Fitting a minibinder to a basic site on a heat shock protein

How does a small protein take hold of a surface crowded with positive charge? The site on our target, a heat shock protein from Gammaproteobacteria, is rich in arginine and lysine, with a tryptophan and a pair of prolines among them. Arginine and lysine offer charged tips for salt bridges and hydrocarbon stems for packing, but they are flexible and comfortable in water, so any partner must compete with the solvent.

All the structures and binding outcomes we discuss are computed predictions, and none is an experimental measurement.

The target sequence: MKEKPAVEVRLDKWLWAARFYKTRALAREMIEGGKVHYNGQRSKPSKIVELNATLTLRQGNDERTVIVKAITEQRRPPARQPCCMKRLRKV

The starting binder, 87 residues long: SEEELEEKIKDVREDFKDILKQIEELVEEGLVPPEFKDRAEKVYQEMIEEEKSYKDKSEFLKRMQSKVESLEDFIETIEEYLAEAEQ

In silico complex, binder last:
Amino acid sequence: MKEKPAVEVRLDKWLWAARFYKTRALAREMIEGGKVHYNGQRSKPSKIVELNATLTLRQGNDERTVIVKAITEQRRPPARQPCCMKRLRKV
Amino acid sequence: SEEELEEKIKDVREDFKDILKQIEELVEEGLVPPEFKDRAEKVYQEMIEEEKSYKDKSEFLKRMQSKVESLEDFIETIEEYLAEAEQ
Repeated sequence: MKEKPAVEVRLDKWLWAARFYKTRALAREMIEGGKVHYNGQRSKPSKIVELNATLTLRQGNDERTVIVKAITEQRRPPARQPCCMKRLRKV
Repeated sequence: SEEELEEKIKDVREDFKDILKQIEELVEEGLVPPEFKDRAEKVYQEMIEEEKSYKDKSEFLKRMQSKVESLEDFIETIEEYLAEAEQ
């Protein structure tokens, strides 16, 4: 019996669902290409995401650090996407 | 390798399922007509039947990827429309 959210979510799916990448395939490419670090380490697209994990995402010349605040597998339209992460990016 | 190809096919199959679920949610919210979900599900079932008879896994993967990409493009168009409506 699991007490966590009803579903375990892969890193590639979570990044897609949270709208960091437009497609799940792109999320997998970025993870495999070393553009995404999970708690400071390269990871596999199949890594199961944990609450409060720290993700480092590189997009072009930009780098973002985010903390996972919800385990979600649903990619909702932008107008209806609840916040599922806390961004630690400092200006 | 054959193992890498099978892994990619599994990934794309899951991508297709995720897209179907996303479409279902859009239908439930009244943003996409139910007929589109029915058509997308039919396409998925046709691909699953085709998987049983194809002889070239690389070619099957390309076909599956193409169908997923077409659906993703459609959804992106809807989402861009919704985002503009918010502004």

In the starting model, the binder's first helix sets Asp11, Asp15 and Asp18 against the target's Lys13, Trp16, Arg24 and Arg28, then runs toward a target loop spanning Gln74 to Arg80. Its third helix brings glutamates to the target's Arg19, Lys22 and Thr23. We compare each variant with the best design so far, which we call the parent.

Does the D11Q+D15Y+D18Q variant weaken or strengthen the association with the target? It is predicted to weaken it greatly. In the parent, binder Asp11 pairs with target Arg28, Asp15 with target Arg24 and Arg28, and Asp18 with target Lys13 and Arg24. Neutral side chains cannot form these salt bridges, and the variant has no reliable placement. Lost charge is the likely cause, though we cannot divide the blame among the replacements. We keep the starting design.

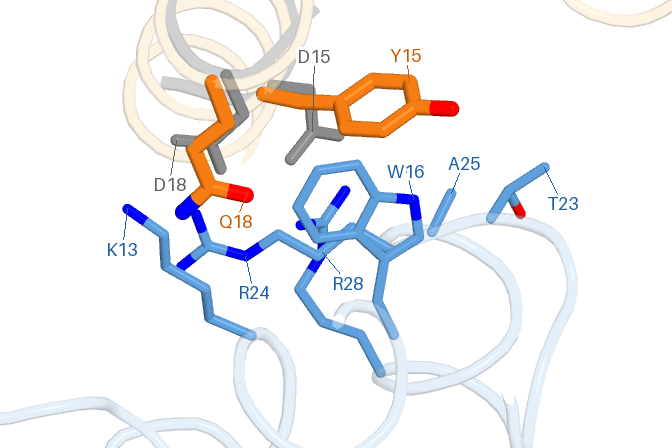
D15Y and D18Q are overlaid on the parent's pose near target Lys13, Trp16, Arg24 and Arg28, with old side chains gray, new ones orange and target residues blue. Throughout, dashed lines are the polar contacts of just the one model drawn; some don't hold up in repeat predictions, and the text doesn't count them.

Would Q22R be a gain or a loss for binding? A predicted loss. Gln22, on the binder's first helix, only grazes target Trp16 and Arg75. Arginine would bring positive charge near that target arginine, so repulsion is plausible, but the variant's pose is too uncertain to show it.

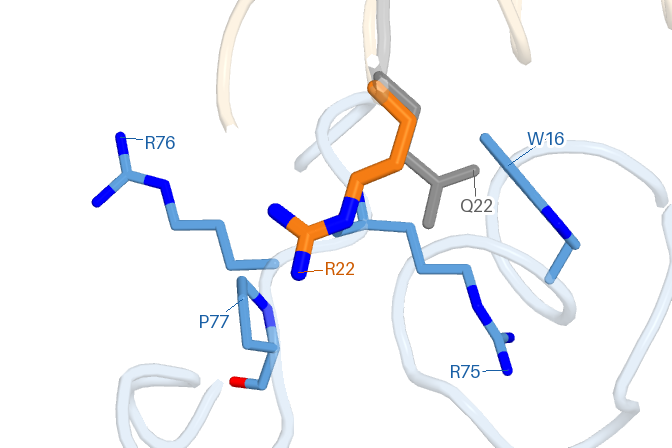
Q22R is overlaid on the parent's pose beside target Trp16, Arg75, Arg76 and Pro77.

If we make K21R, do we lose affinity? No, predicted affinity stays about level. The binder's first-helix Lys21 has no lasting contact with the target. Arginine here approaches the like charge of target Lys13, while binder Glu25 gains a salt bridge to target Arg76. These effects may cancel, and the replacement is not kept.

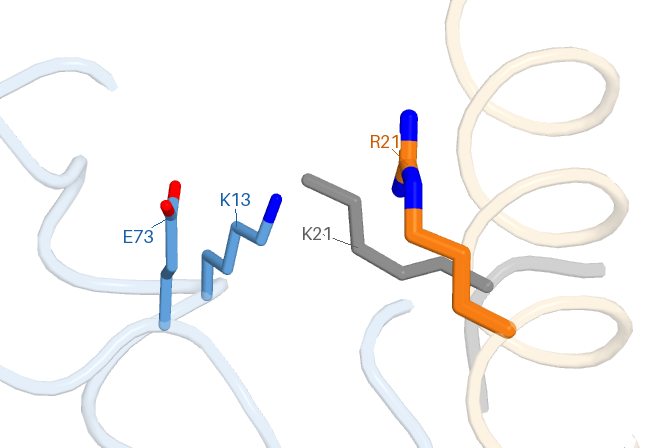
K21R is shown with target Lys13 and Glu73.

How does D15L+I19N+E29P alter the way the binder recognises the target? Modelled recognition worsens sharply. In the binder's first helix, Asp15 gives up the charge that pairs with target Arg24 and Arg28. Ile19, which brushes target Trp16, turns polar, and Glu29, at the edge of target Pro77 and Arg80, becomes proline, a poor helix former. No dependable pose emerges, and any of these changes could contribute.

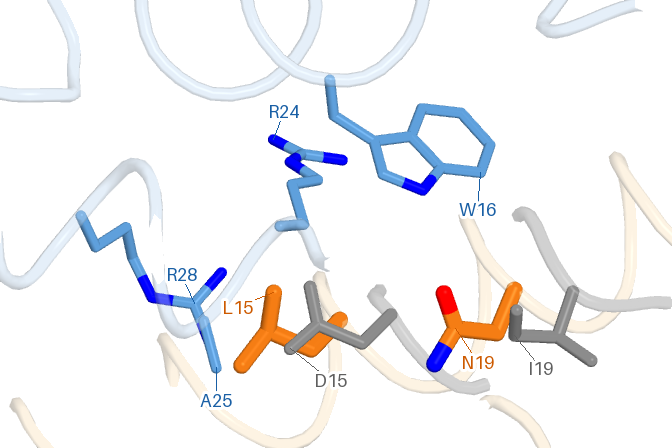
D15L and I19N are placed on the parent's pose with target Trp16, Arg24 and Arg28.

Is it correct to say that the E25Q variant outperforms the parent? No, it is predicted to bind less well. Glu25, on the binder's first helix, rests against target Gln74 and hydrogen bonds to it. Glutamine could in principle do both, yet the pose becomes uncertain, which suggests that the negative charge itself helps beside this arginine-rich loop.

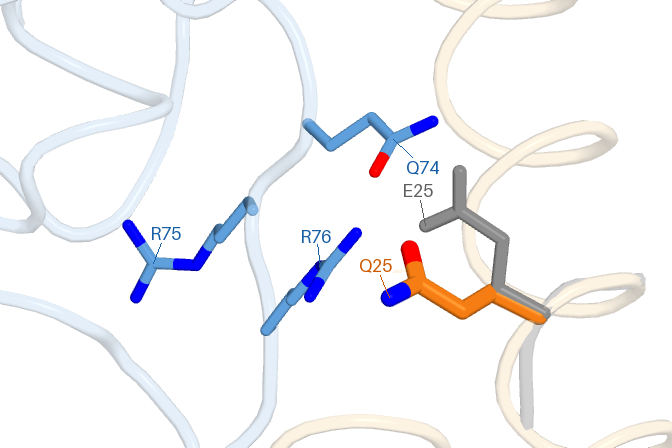
E25Q is overlaid on the parent's pose near target Gln74, Arg75 and Arg76.

If the binder carried L31E, would its binding get stronger? No, it would be expected to weaken. Leu31, in the loop after the binder's first helix, lightly touches target Pro77 and Arg80, and the glutamate variant cannot be placed with confidence. Perhaps a nonpolar neighbour for the proline is worth more than an acid near the arginine.

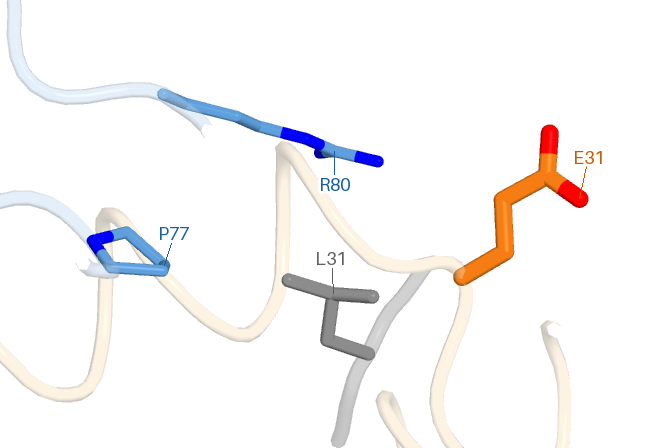
L31E is placed on the parent's pose beside target Pro77 and Arg80.

Does D15Q weaken or strengthen the association? It weakens the computed association severely. Glutamine can hydrogen bond, but it cannot reproduce the salt bridges from binder Asp15 to target Arg24 and Arg28, and no trustworthy pose remains. Because this replacement stands alone, we learn that losing Asp15 is enough for a large setback.

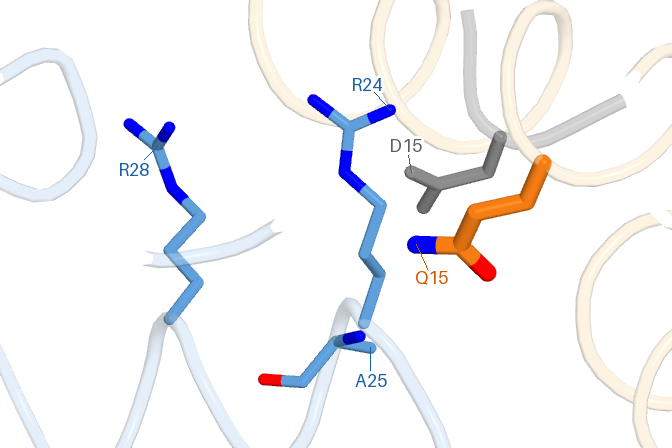
D15Q is shown with target Arg24, Ala25 and Arg28.

Would D15F be a gain or a loss? A large loss in predicted binding. An aromatic ring can stack against arginine, but trading the binder's salt bridges to target Arg24 and Arg28 for that possibility leaves the pose unresolved. Every variant lacking Asp15 has fared badly, so the position probably needs its carboxylate.

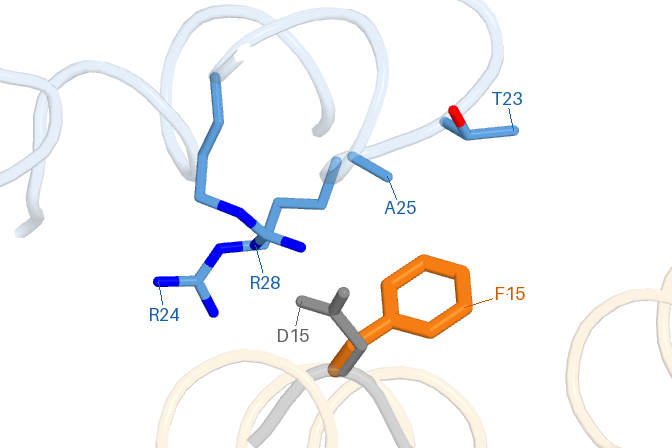
D15F is overlaid on the parent's pose with target Thr23, Arg24, Ala25 and Arg28.

If we make D11V, do we lose affinity? Yes, predicted affinity falls. Binder Asp11 lies against target Arg28 and forms a salt bridge with it. Valine is uncharged and branches close to the backbone, which helices tend to dislike. Either property might explain the result, since we have no reliable pose to inspect.

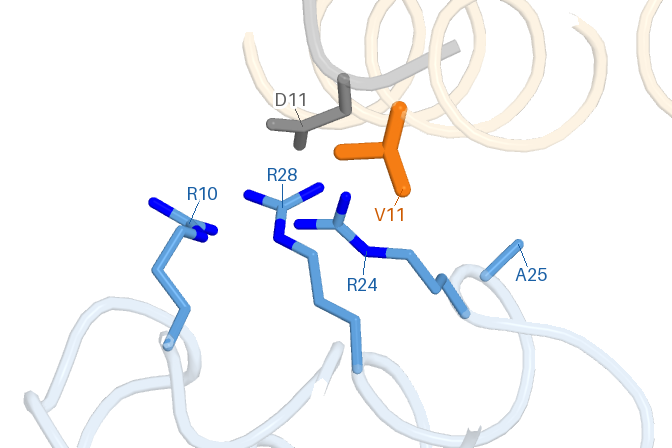
D11V is shown with target Arg10, Arg24, Ala25 and Arg28.

How does E29K alter recognition of the target? Recognition worsens in the prediction. Binder Glu29 makes only glancing contact with target Pro77 and Arg80, and with lysine the placement is uncertain. Charges act over a distance, so reversing one near a basic loop may be costly even where little contact is lost.

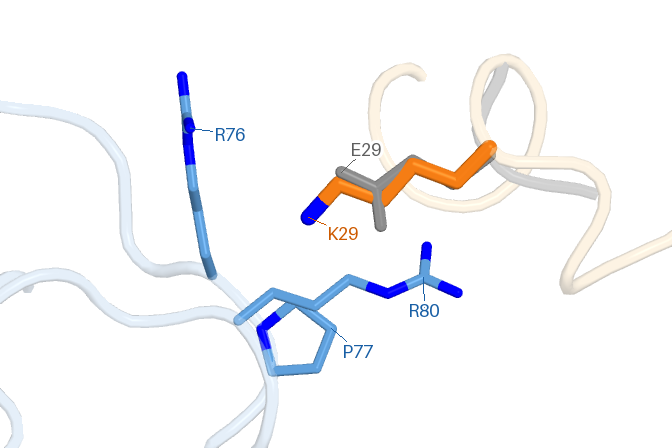
E29K is placed on the parent's pose near target Arg76, Pro77 and Arg80.

Can we say that the E79M variant outperforms the parent? No, their predicted binding is on par. Glu79, on the binder's third helix, pairs with target Arg19 and leans on Pro78, whereas methionine lies against target Arg76 and Pro77. Meanwhile binder Glu76 switches from target Lys22 to Arg19 and Arg75, and binder Glu86 pairs with target Arg80. Neighbouring acids seem to compensate. The starting design remains the parent.

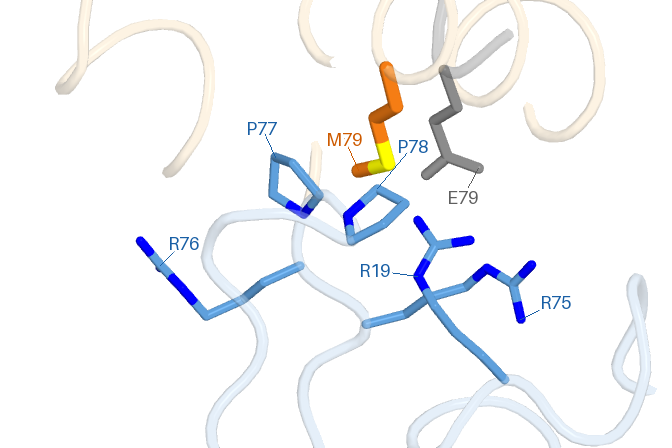
E79M is shown with target Arg19, Arg75, Arg76, Pro77 and Pro78.

If the binder carried A83L, would its binding get stronger? Yes, it is predicted to get much stronger. Ala83, on the binder's third helix, makes no steady contact, but leucine reaches target Pro78. A proline ring is a small nonpolar surface, and covering it without giving up an acid probably accounts for the gain. This variant becomes the parent.

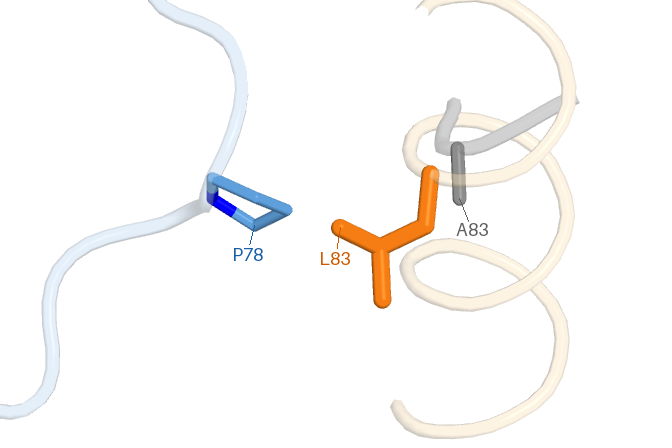
A83L is shown beside target Pro78, with the old binder laid onto the new pose.

Does Q22Y weaken or strengthen the association? It strengthens the modelled association greatly. In this parent, binder Gln22 rests on target Arg75. Tyrosine fits against target Trp16, Arg75, Arg76 and Pro77 and hydrogen bonds to Arg19, although binder Glu25 loses its hydrogen bond to target Gln74. A broad, neutral ring apparently fills this space without the repulsion we suspected for arginine. We carry Q22Y forward alongside A83L.

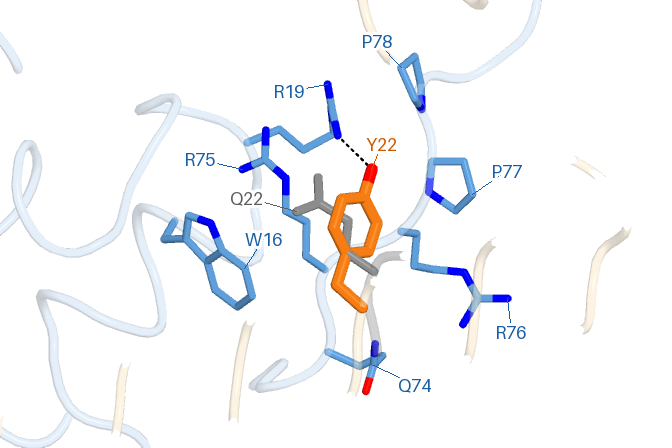
Q22Y is shown with target Trp16, Arg19 and the loop from Gln74 to Pro78.

Would Y22S+E29S+E86A be a gain or a loss for binding? A heavy predicted loss. Where binder Tyr22 spans target Trp16 and the loop, serine merely skims target Arg75. Binder position 29 loses its faint touch on target Pro77, and position 86, on the third helix, has no steady contact before or after. The missing ring is the likeliest cause, but two acids disappear with it, so the effect is not isolated.

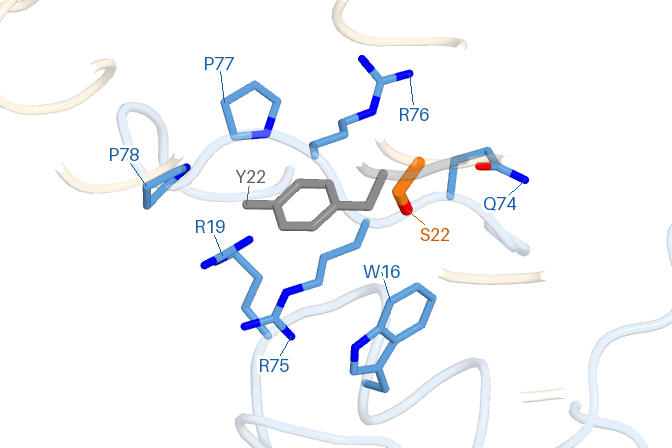
Y22S is shown with target Trp16, Arg19, Arg75, Arg76 and Pro77.

If we make V68N, do we lose affinity? Yes, computed affinity drops. Neither side chain at this position on the binder's third helix steadily contacts the target, so direct contacts do not explain it. Elsewhere, binder Asp18, Tyr22 and Glu79 lose packing against target Lys13, Pro77 and Pro78 respectively, while binder Glu25 regains its hydrogen bond and Leu82 meets target Pro77. Asparagine may unsettle the helix and shift the interface indirectly.

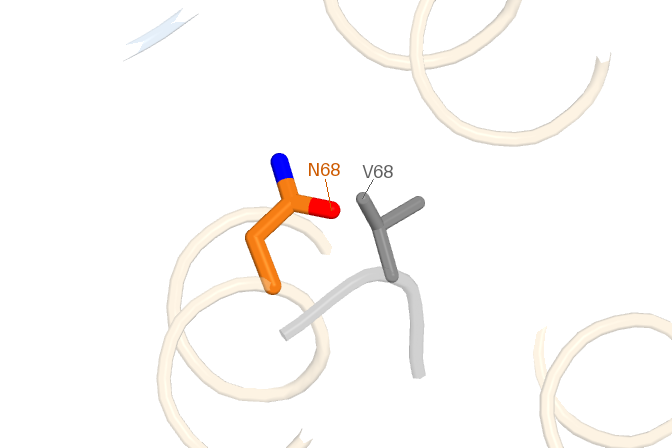
V68N is shown with no target residue close enough to draw.

How does Y22E+E79Y+L82M alter recognition? Predicted recognition becomes far worse. Binder Glu22 forms a salt bridge to target Arg76 in place of the tyrosine's broad packing. Binder Tyr79 lies along target Arg75 to Pro77 but forfeits salt bridges to Arg19 and Arg75, and binder Met82 lacks the leucine's contact with target Pro78. The whole pose moves, bringing new salt bridges elsewhere but breaking the one between binder Asp11 and target Arg28. The new contacts seem not to repay the old, though no single replacement can be blamed. The parent stays.

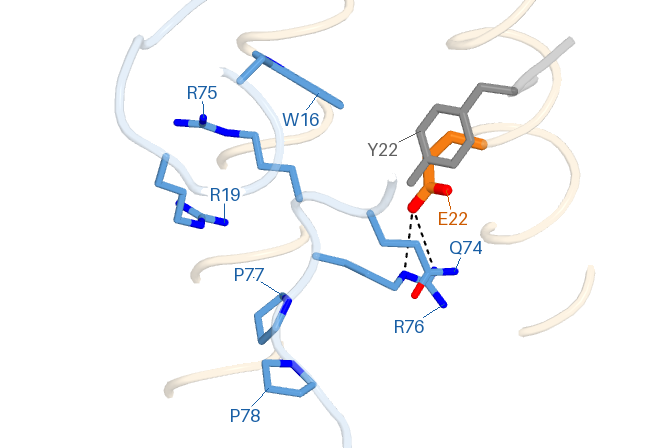
Y22E is shown with target Trp16, Arg19, Arg75, Arg76 and Pro77.

Is it correct to say that the E28K+E29M+E76I variant outperforms the parent? Yes, it is predicted to bind better. Binder Met29 settles against target Pro77, which glutamate only grazes. On the binder's third helix, Ile76 keeps the packing against target Lys22 without the salt bridge, while first-helix position 28 has no steady contact either way. Binder Tyr22 also loses its hydrogen bond to target Arg19. Better cover for the proline may outweigh these losses, but the credit belongs to the set, and all three replacements are kept.

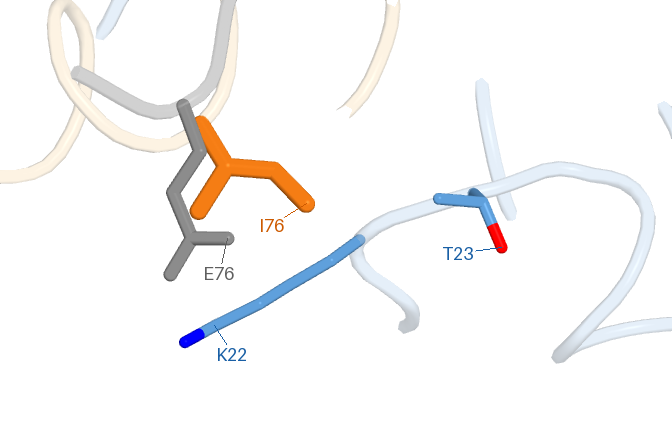
E76I is shown with target Lys22 and Thr23.

The best design overall therefore carries Q22Y+E28K+E29M+E76I+A83L. Its interface is modelled with confidence, and it is predicted to bind far better than the starting design.

Its sequence: SEEELEEKIKDVREDFKDILKYIEELVKMGLVPPEFKDRAEKVYQEMIEEEKSYKDKSEFLKRMQSKVESLEDFIITIEEYLLEAEQ

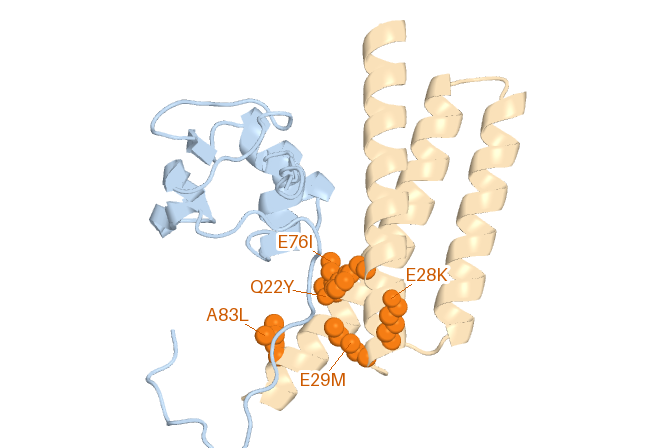
The final complex is shown with the target pale blue, the binder pale orange and the side chains that differ from the start as orange spheres.

What, then, does this target want from a binder? The predictions favor acids on the first helix, facing the target's Lys13, Arg24 and Arg28. Binder Asp15 has the strongest support, followed by Asp11, while Asp18 makes salt bridges but is never tested alone. Binder Glu25, beside target Gln74, is also preferred to its neutral counterpart.

Around the target's tryptophan and prolines, the predictions favor packing. The clearest gains come from a tyrosine at binder position 22, between target Trp16 and the loop, and a leucine at position 83, against target Pro78. Binder Leu26, Met29, Leu31 and Leu82 complete the nonpolar cover over the prolines, and the acids at binder positions 76 and 79 appear negotiable.

The predictions argue against neutralising the first helix's interface acids, placing positive charge at binder positions 22 or 29, putting an acid at 31, or giving up the ring at 22. They also caution against asparagine at binder position 68, even though it lies outside the interface. The favored design matches the target's basic helices with negative charge and covers its proline loop with aromatic and aliphatic side chains.